The starting design was a 63-residue minibinder of three helices, modelled lying across the β-strands of a bacterial sensory transduction regulator from Dialister. Its first two helices also met the target's C-terminal tail, while its own tail rested against a target loop. All structures here were predicted, and every outcome was computed from their interfaces rather than measured.

Target sequence: MSDNTIPFPQGNHTKNVKADMFEKYMKDEGLNFFRRQETHDSYDTIVFMTAIPAGKHHKLVAAVITDNSMYTLLRIHLGTAPKGPARKTFLAFLNDLNAHHAIVKYSIGSDENVFLDVTFTTRPENFDPATIRTTMDIVVYQLSQTYDDIARRLDKPGDETNGFSL

Starting binder sequence: MSAAALGVALFAELGPDEAVEALERYARSRGRPVDDELEPIYALVRMVAEEGRRYLGLDPDPR

In silico complex, binder last:
């Protein structure tokens, strides 16, 4: 009569525990400039987005992309790749950046979007938000030194804010 | 211009909360539903998340 098999508590092994850890870290450090965005996908992907300074006068979108996997991505949108003959020179320039920056990867994604990415690979239970924050500070410093040169080689956006009053 | 490109421009220039507020103000000035006018933000989120997953060599969103 005393066979009390208690079901294993439902840990949320498919739940994105990294997002909760990252939010707690930011709250504990008094950092509140990230906007949390849920995607409701099967990976429980949660994106933390902000704007960061780059070069003398630029601001860029930075995202920390968390999910229930061992991968976490720091992604910075740099702009749009140039068209025509300048594209070949731009690809050689990105290759040179990649050759000289061990922890970051520059690439052209879909729709000519240019990214700087850093991938973190840890099991979710070993996830360390402080490492992501330290890496982001390093990247912000590198972009403070290099982004004006990158920006001169990017394609210029058209009237993307046309029709909006600021 | 694509919705994602507009999202990038607004978010980078204004920052997260201000970009959303600017789109909400625009929607109100046009008498339009706010959710319809937030597509630039939703498109930006999809771009960084979905492309990031492909960049990592992970499966697309499972069935």
């Amino acid at each position: 009569m005393s066979d009390n098999t208690i079901p294993f508590p439902q840990g949320n092994h498919t739940k994105n525990v990294k997002a909760d850890m990252f939010e707690k870290y930011m709250k504990d450090e008094g950092l509140n400039f990230f906007r949390r965005q849920e995607t409701h996908d099967s990976y429980d992907t949660i994106v933390f987005m902000t704007a960061i300074p780059a070069g003398k006068h630029h601001k860029l979108v930075a995202a920390v992309i968390t999910d229930n996997s061992m991968y976490t991505l720091l992604r910075i949108h740099l702009g749009t790749a140039p068209k025509g003959p300048a594209r070949k020179t731009f690809l050689a320039f990105l290759n040179d950046l990649n050759a000289h920056h061990a922890i970051v990867k520059y690439s052209i994604g879909s729709d000519e979007n240019v990214f700087l990415d850093v991938t973190f690979t840890t099991r979710p239970e070993n996830f360390d938000p402080a490492t992501i924050r330290t890496t982001m500070d390093i990247v912000v410093y590198q972009l403070s030194q290099t982004y004006d040169d990158i920006a001169r080689r990017l394609d210029k956006p058209g009237d993307e804010t046309n029709g909006f009053s600021l | 211009m694509s919705a994602a490109a507009l999202g990038v421009a607004l978010f980078a220039e204004l920052g997260p909360d201000e970009a959303v507020e600017a789109l909400e103000r625009y929607a109100r000035s046009r008498g339009r539903p706010v959710d319809d006018e937030l597509e630039p933000i939703y498109a930006l989120v999809r771009m960084v998340a979905e492309e990031g997953r492909r960049y990592l060599g992970l499966d697309p969103d499972p069935r």

## Design 1: L44N/V45K

L44N/V45K changed the binder's third helix, where Leu44 had touched target Met49 and Val61, and Val45 target Gln37, Val47 and Met49. The design ranked far lower than the start. It could not be placed reliably, so its contacts were unknown, but burying an amide and a charge against this largely nonpolar patch was probably costly.

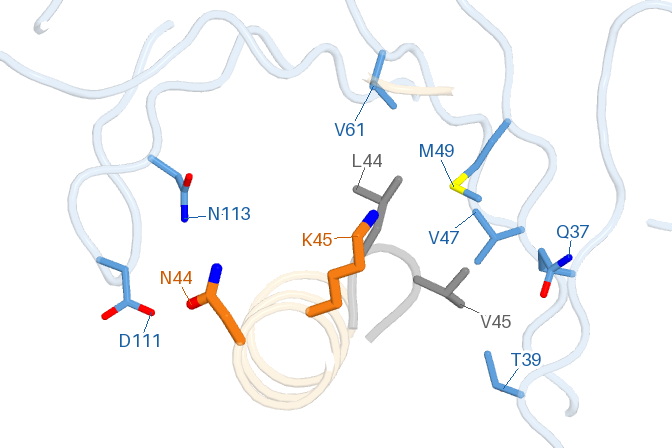
L44N/V45K laid onto the earlier pose near target Val47, Met49 and Val61, with old side chains gray, new ones orange and target residues blue. Throughout, dashed lines are the polar contacts of just the one model drawn; a bond that most other predictions lack is treated as absent in the text.

## Design 2: F11W/A12W

F11W/A12W enlarged two first-helix residues: Phe11, which lay against target Arg35, Met49 and Thr50, and Ala12, against target Leu60. The pair was predicted to destabilize the starting complex greatly. No dependable pose emerged; two adjacent indoles may have been too bulky for the helix to settle on the sheet.

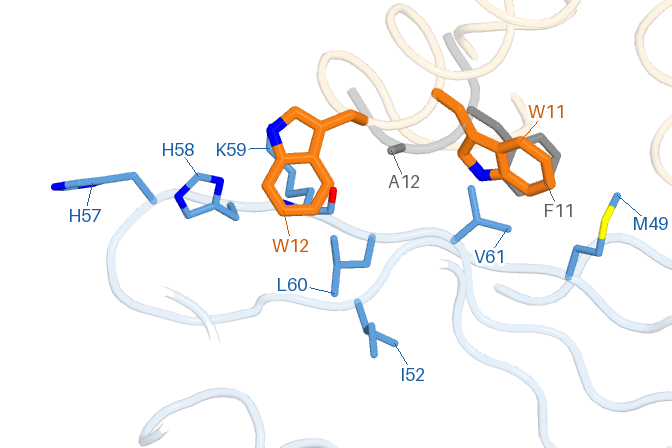
F11W/A12W laid onto the earlier pose near target Met49, Leu60 and Val61.

## Design 3: L10I/Y26R

L10I/Y26R replaced binder Leu10, which had no consistent partner, and Tyr26, which touched target Phe164. The design ranked far higher than the start and became the current lead. Both new residues met target Phe164, and Arg26 also reached target Leu166 and hydrogen-bonded to the Ser165 backbone. Binder Ala22 joined in on Leu166. A fuller hold on the target's tail was the likely benefit of the pair.

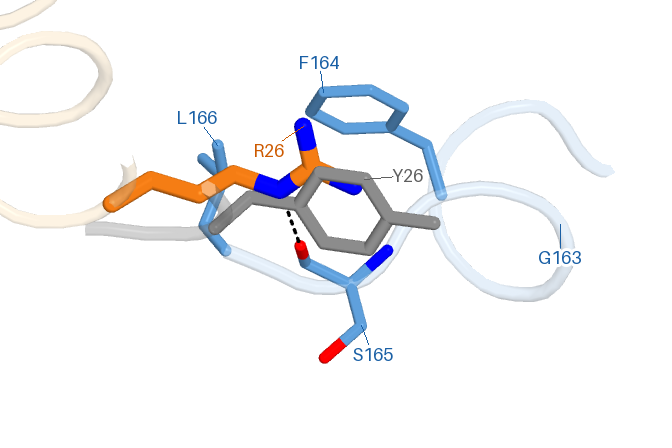
Y26R beside target Phe164, Ser165 and Leu166.

## Design 4: E13V/L56Y

Before E13V/L56Y, binder Glu13 made a backbone hydrogen bond to target Lys59, and Leu56 rested on target Thr119. The design underperformed the current lead in silico. Val13 kept the bond and touched target Asp159, but Tyr56 found no lasting partner, and several contacts with the target's tail disappeared. The ring may have fitted poorly where leucine had sat.

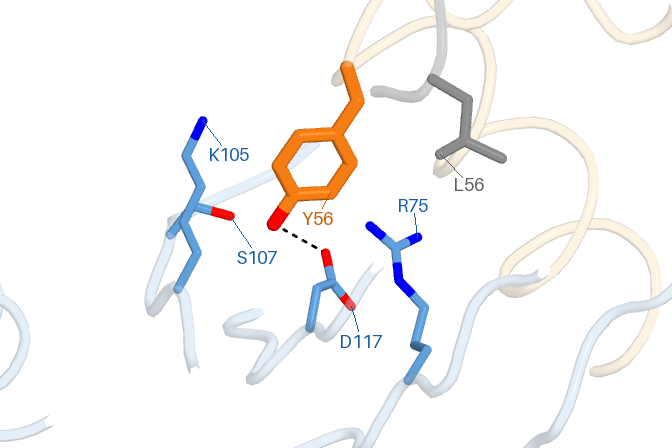
L56Y near target Lys105 and Asp117, with the old binder laid onto the new pose.

## Design 5: L58F/P62H

L58F/P62H altered the binder's tail. Leu58 had touched target Tyr71 and made a backbone hydrogen bond to Tyr43, while Pro62 had no persistent contact in the current lead. The ranking was essentially unchanged, and neither edit was kept. Phe58 only grazed Tyr71 and His62 stayed free, suggesting that the new rings added little.

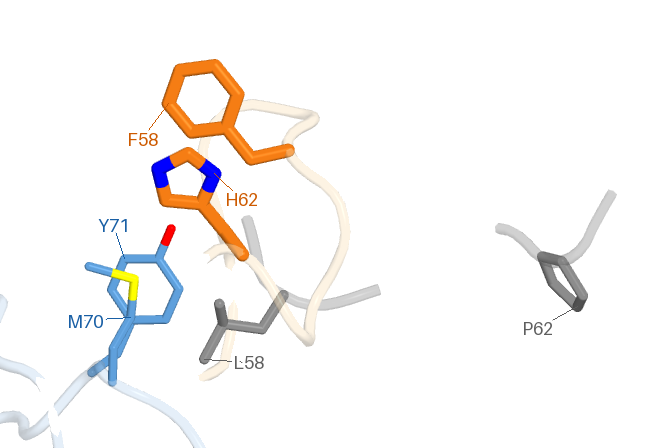
L58F/P62H near target Met70 and Tyr71, with the old binder laid onto the new pose.

## Design 6: E51D/D59P

E51D/D59P shortened binder Glu51, which hydrogen-bonded to target Ser110 and touched Phe115, and replaced binder Asp59, which brushed target Tyr43. The pair was predicted to stabilize the complex and was carried forward. Asp51 retained the Ser110 bonds and added a salt bridge to target Arg75. Pro59 made only glancing contacts, but binder Leu58 reached target Phe8, and binder Pro60 gained a backbone hydrogen bond to Tyr43. Either the charge pairing or a stiffer tail could have contributed.

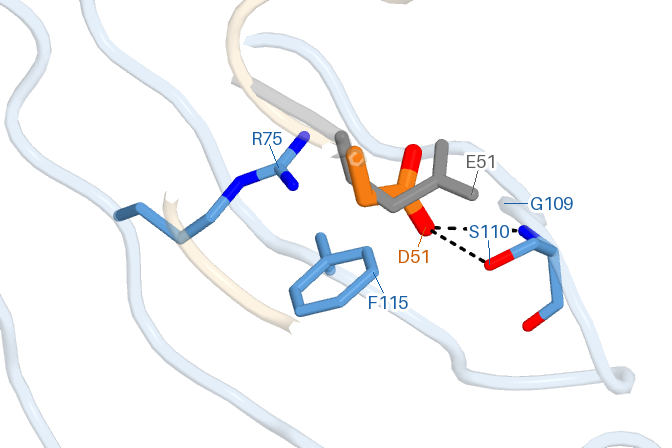
E51D among target Arg75, Ser110 and Phe115.

## Design 7: V45F/D61A

V45F/D61A changed binder Val45, seated on target Gln37, Val47 and Met49, and binder Asp61, which hydrogen-bonded to target Ser42 near the like-charged Asp41. The design ranked far worse than the current lead. Phe45 reached across to target Arg75 and His77, and Ala61 touched target Tyr43, while binder Glu13, Leu44 and Val48 lost contacts. The larger ring plausibly shifted the binder, although the missing Ser42 bond may also have mattered.

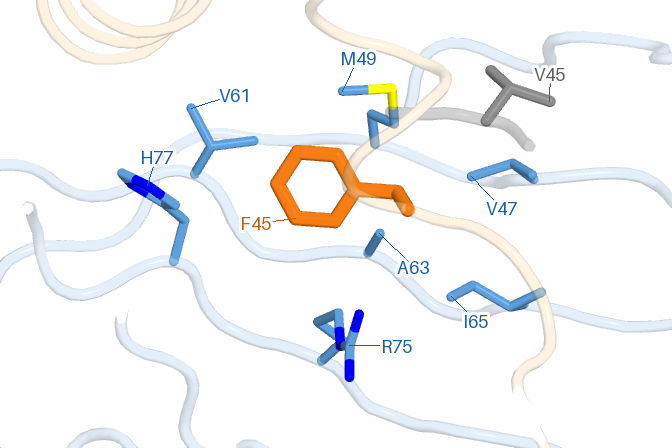
V45F near target Met49, Val61, Arg75 and His77, with the old binder laid onto the new pose.

## Design 8: E13D/L56I

E13D/L56I affected binder Glu13, now salt-bridged to target Lys59, and binder Leu56, which lay on target Tyr71 and Thr119. The edits were expected to hurt substantially and were dropped. Asp13 kept only the backbone bond, Ile56 lost Thr119, and binder Ile10, Leu23 and Arg26 left target Phe164. Both edits preserved chemical character, so reach and branching probably made the difference.

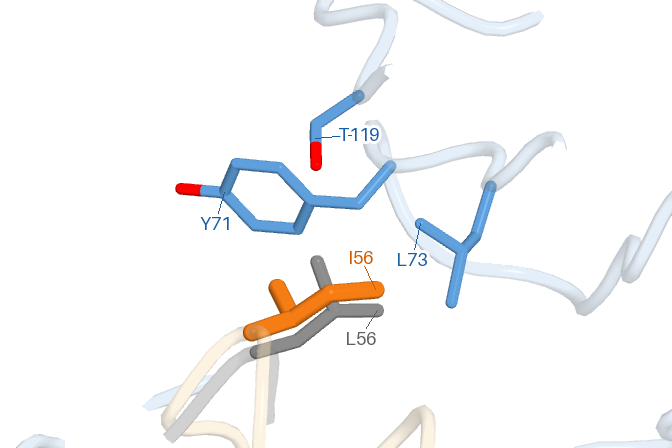
L56I beside target Tyr71, Leu73 and Thr119.

## Design 9: I10F/L23V

I10F/L23V enlarged one binder residue touching target Phe164 and shrank another. The design ranked far lower than the current lead. Phe10 contacted target Phe164 and Leu166, but Val23 merely skimmed Leu166. Binder Arg26 lost Phe164, and the first helix lost its contact with target Leu60 and its salt bridge to Lys59. Redistributing bulk may have disturbed how the first two helices sat together.

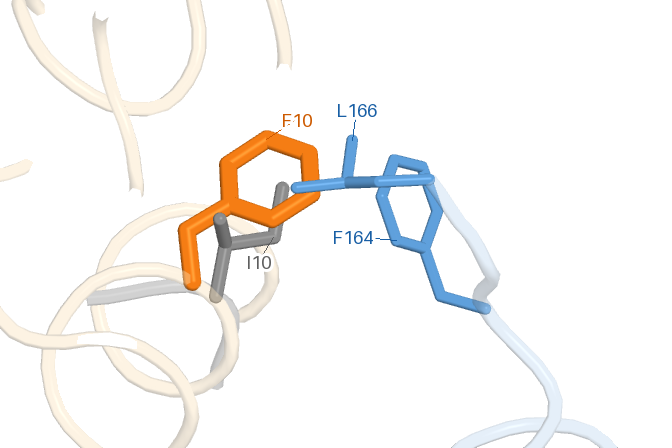
I10F beside target Phe164 and Leu166.

## Design 10: L6F/L58E

L6F/L58E replaced binder Leu6, on target Thr161 and Phe164, and binder Leu58, on target Phe8 and Tyr71. The pair was predicted to destabilize the complex and was set aside. Phe6 retained only Phe164, Glu58 scarcely reached target Tyr43 and Tyr71, and the salt bridge to target Lys59 was lost. A carboxylate was probably a poor substitute for leucine among aromatic rings.

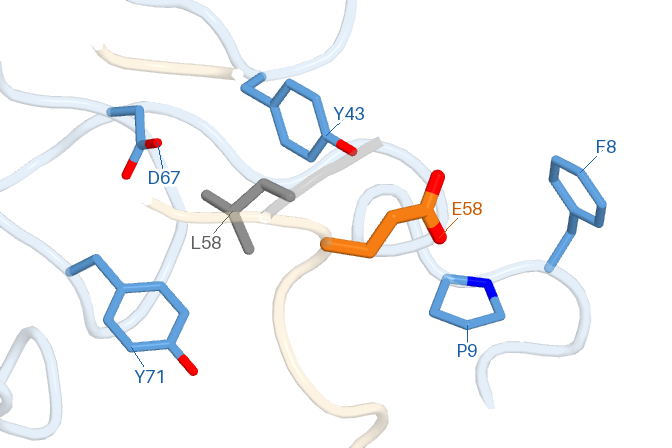
L58E near target Phe8, Tyr43, Asp67 and Tyr71.

## Design 11: G15N/L44Y

G15N/L44Y changed binder Gly15, a loop residue just touching target Ala51, and binder Leu44, on target Met49 and Val61. In silico, the design underperformed the current lead by a wide margin. Tyr44 kept both partners and hydrogen-bonded to target His77, yet Asn15 had no regular partner, and the first helix lost contacts with target Thr50, Lys59 and Leu60. Either added bulk or the loss of a flexible glycine may have displaced that helix.

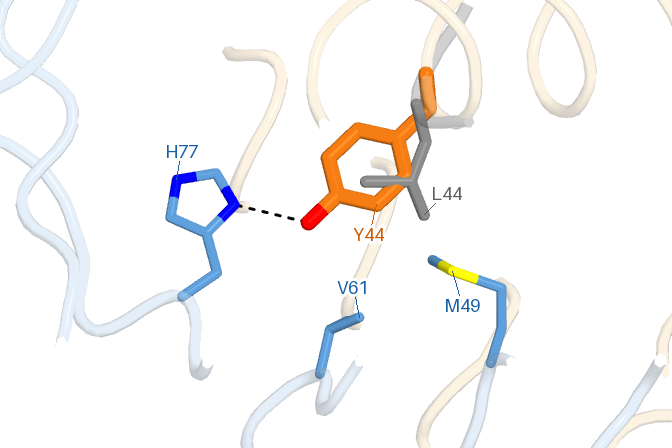
L44Y against target Met49, Val61 and His77.

## Design 12: F11V/V48L

F11V/V48L shrank binder Phe11, then on target Met49, Thr50 and Val61, and lengthened binder Val48, on target Ile65. The design ranked better and became the current lead. Val11 kept only Val61, Leu48 lay against target Arg75, and binder Pro16 gained Met49, while binder Leu44 lost Val61 and Leu58 lost target Phe8. The helices may have sat more comfortably, but the contacts alone did not explain the gain.

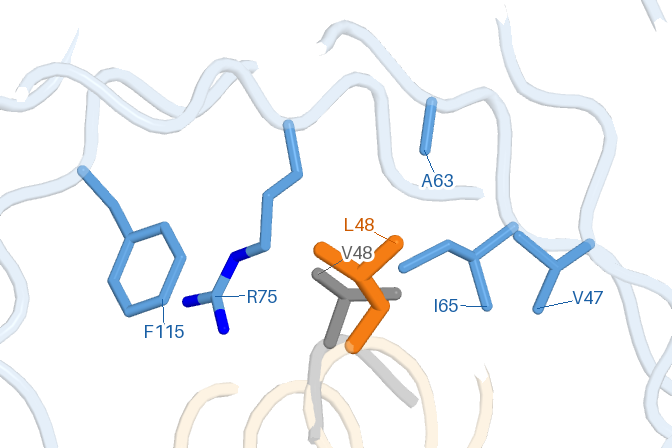
V48L among target Val47, Ile65, Arg75 and Phe115.

## Design 13: V8N/R30E

V8N/R30E replaced binder Val8, which touched target His77, and binder Arg30, which grazed target Ser165. The design ranked level with the current lead, which stayed in place. Asn8 contacted target Val61 and His77, and Glu30 had no settled partner. Position 8 apparently tolerated a small polar group, and position 30 seemed too peripheral for its charge to matter.

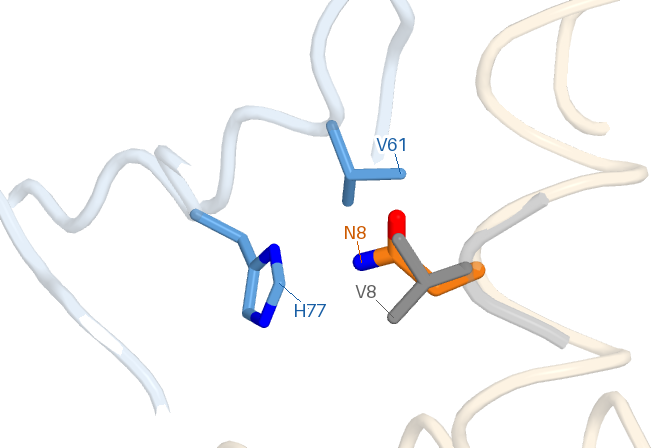
V8N beside target Val61 and His77.

## Design 14: M47A/D51E

M47A/D51E trimmed binder Met47, on target Phe115, and restored glutamate in place of Asp51, which bonded to target Arg75 and Ser110. The pair was expected to make little difference and was not retained. Ala47 lost contact, and Glu51 kept a Ser110 bond without the salt bridge. Binder Leu48 gained target Val47, Ala63 and Ile65, which perhaps compensated.

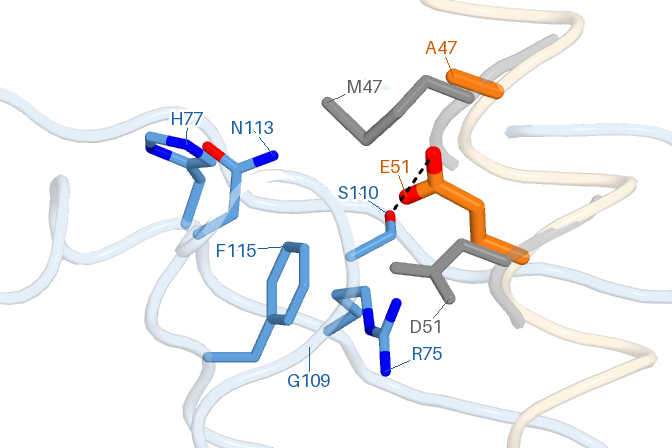
M47A/D51E near target Arg75, Ser110 and Phe115.

## Design 15: V20F/P59D

V20F/P59D changed binder Val20, on target Arg35, and binder Pro59, which made a backbone hydrogen bond to target Tyr43. The ranking hardly moved, and the current lead stood. Phe20 added target Gln37, Asp59 kept the backbone bond, and binder Arg53 switched its salt bridge from target Asp67 to Asp41. There seemed to be room for a ring at position 20 and no strict need for proline at 59.

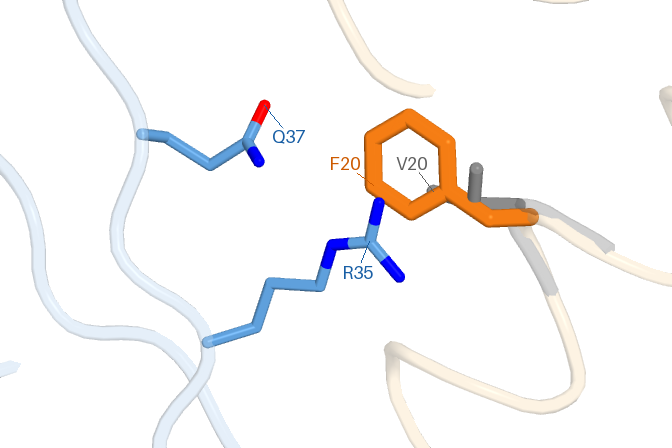
V20F beside target Arg35 and Gln37.

## Design 16: V11L/P60M

Before V11L/P60M, binder Val11 touched target Val61, and binder Pro60 had a backbone hydrogen bond to target Tyr43. The design matched the current lead in silico without replacing it. Leu11 recovered target Met49 and Thr50, and Met60 preserved the bond. Broader contact at position 11 apparently offered little beyond what valine supplied.

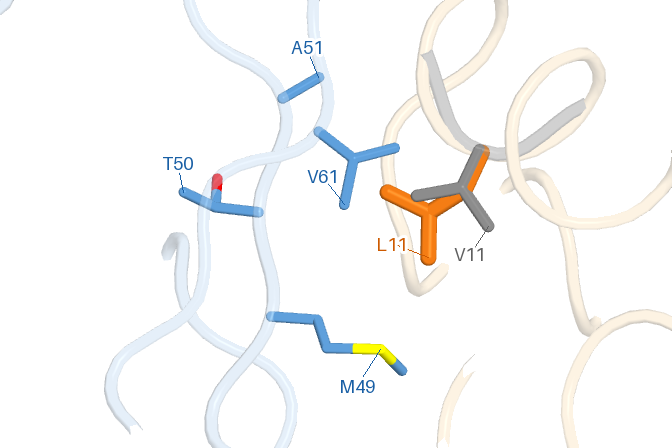
V11L near target Met49, Thr50 and Val61.

## Design 17: A12G/Y55Q

A12G/Y55Q removed the methyl of binder Ala12, on target Leu60, and the ring of binder Tyr55, on target Leu73, Lys105 and Asp117. The design ranked lower than the current lead. Gly12 lost Leu60, while Gln55 kept Lys105 and hydrogen-bonded to target Ser107 and Asp117 but left Leu73. The new polar bonds probably failed to repay the lost packing, and glycine may also have loosened the helix.

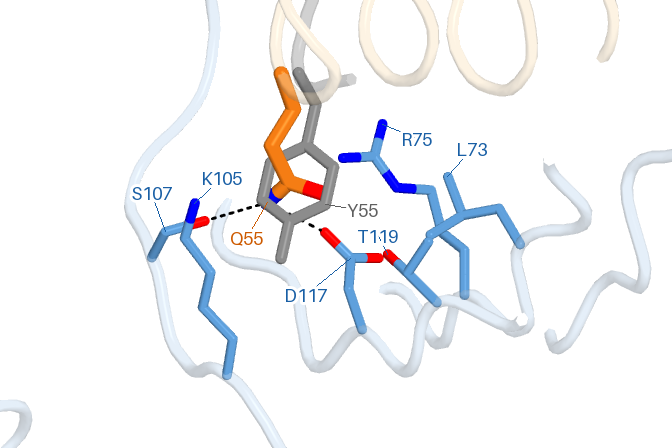
Y55Q among target Leu73, Lys105, Ser107 and Asp117.

## Design 18: L6I/I10L

L6I/I10L exchanged isomers at two binder positions touching target Phe164. Predicted stability stayed about the same, and the edits were not adopted. Both residues kept Phe164, and Leu10 also reached target Leu166. This tolerance of leucine hinted that Y26R had mattered more in design 3, though neither edit was tested alone.

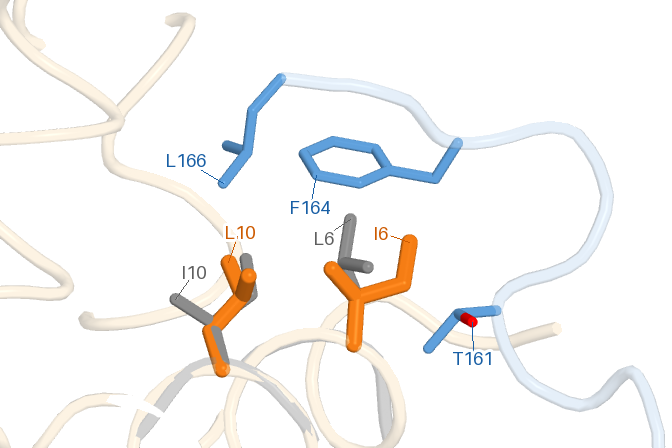
L6I/I10L near target Thr161, Phe164 and Leu166.

## What the predictions favored

Design 12 was the best overall. It carried L10I/F11V/Y26R/V48L/E51D/D59P, had a confidently modelled interface and ranked far higher than the start.

Final binder sequence: MSAAALGVAIVAELGPDEAVEALERRARSRGRPVDDELEPIYALVRMLAEDGRRYLGLPPDPR

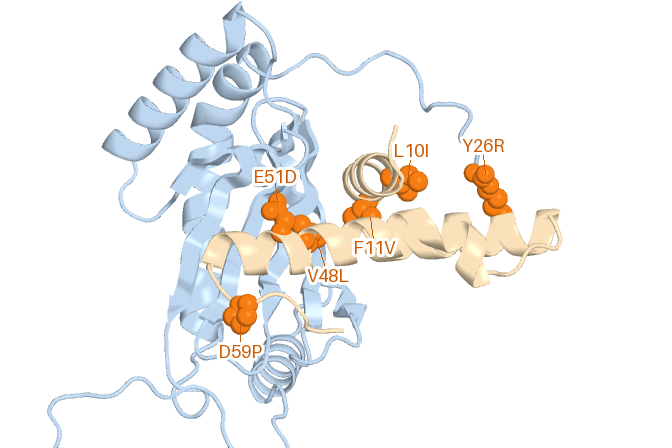
The final complex, with the target pale blue, the binder pale orange and side chains that differ from the start as orange spheres.

Because edits came in pairs, preferences at single positions remained inferences. Against the target's sheet, the predictions favored moderately sized aliphatic side chains on the binder: Leu44 and Val45 around target Met49, Leu48 against target Arg75, valine or leucine at 11, and Ala12 on target Leu60. Farther along, they favored binder Tyr55 and Leu56 over target Leu73, Tyr71 and Thr119, with a nonpolar residue at 58.

The target's Phe164 and Leu166 were best served by aliphatic residues at binder positions 6, 10 and 23, together with Arg26. Among charged contacts, the models favored glutamate at 13, long enough to pair with target Lys59, and accepted either acid at 51 beside target Ser110. Binder positions 8, 20, 30, 47, 59, 60 and 62 tolerated the changes tried.

Designs fared worse with polar or aromatic replacements at 44 and 45, tryptophans at 11 and 12, glycine at 12, or glutamate at 58. A new hydrogen bond or a larger ring was not expected to help when it came at the expense of close seating on the target's sheet and tail.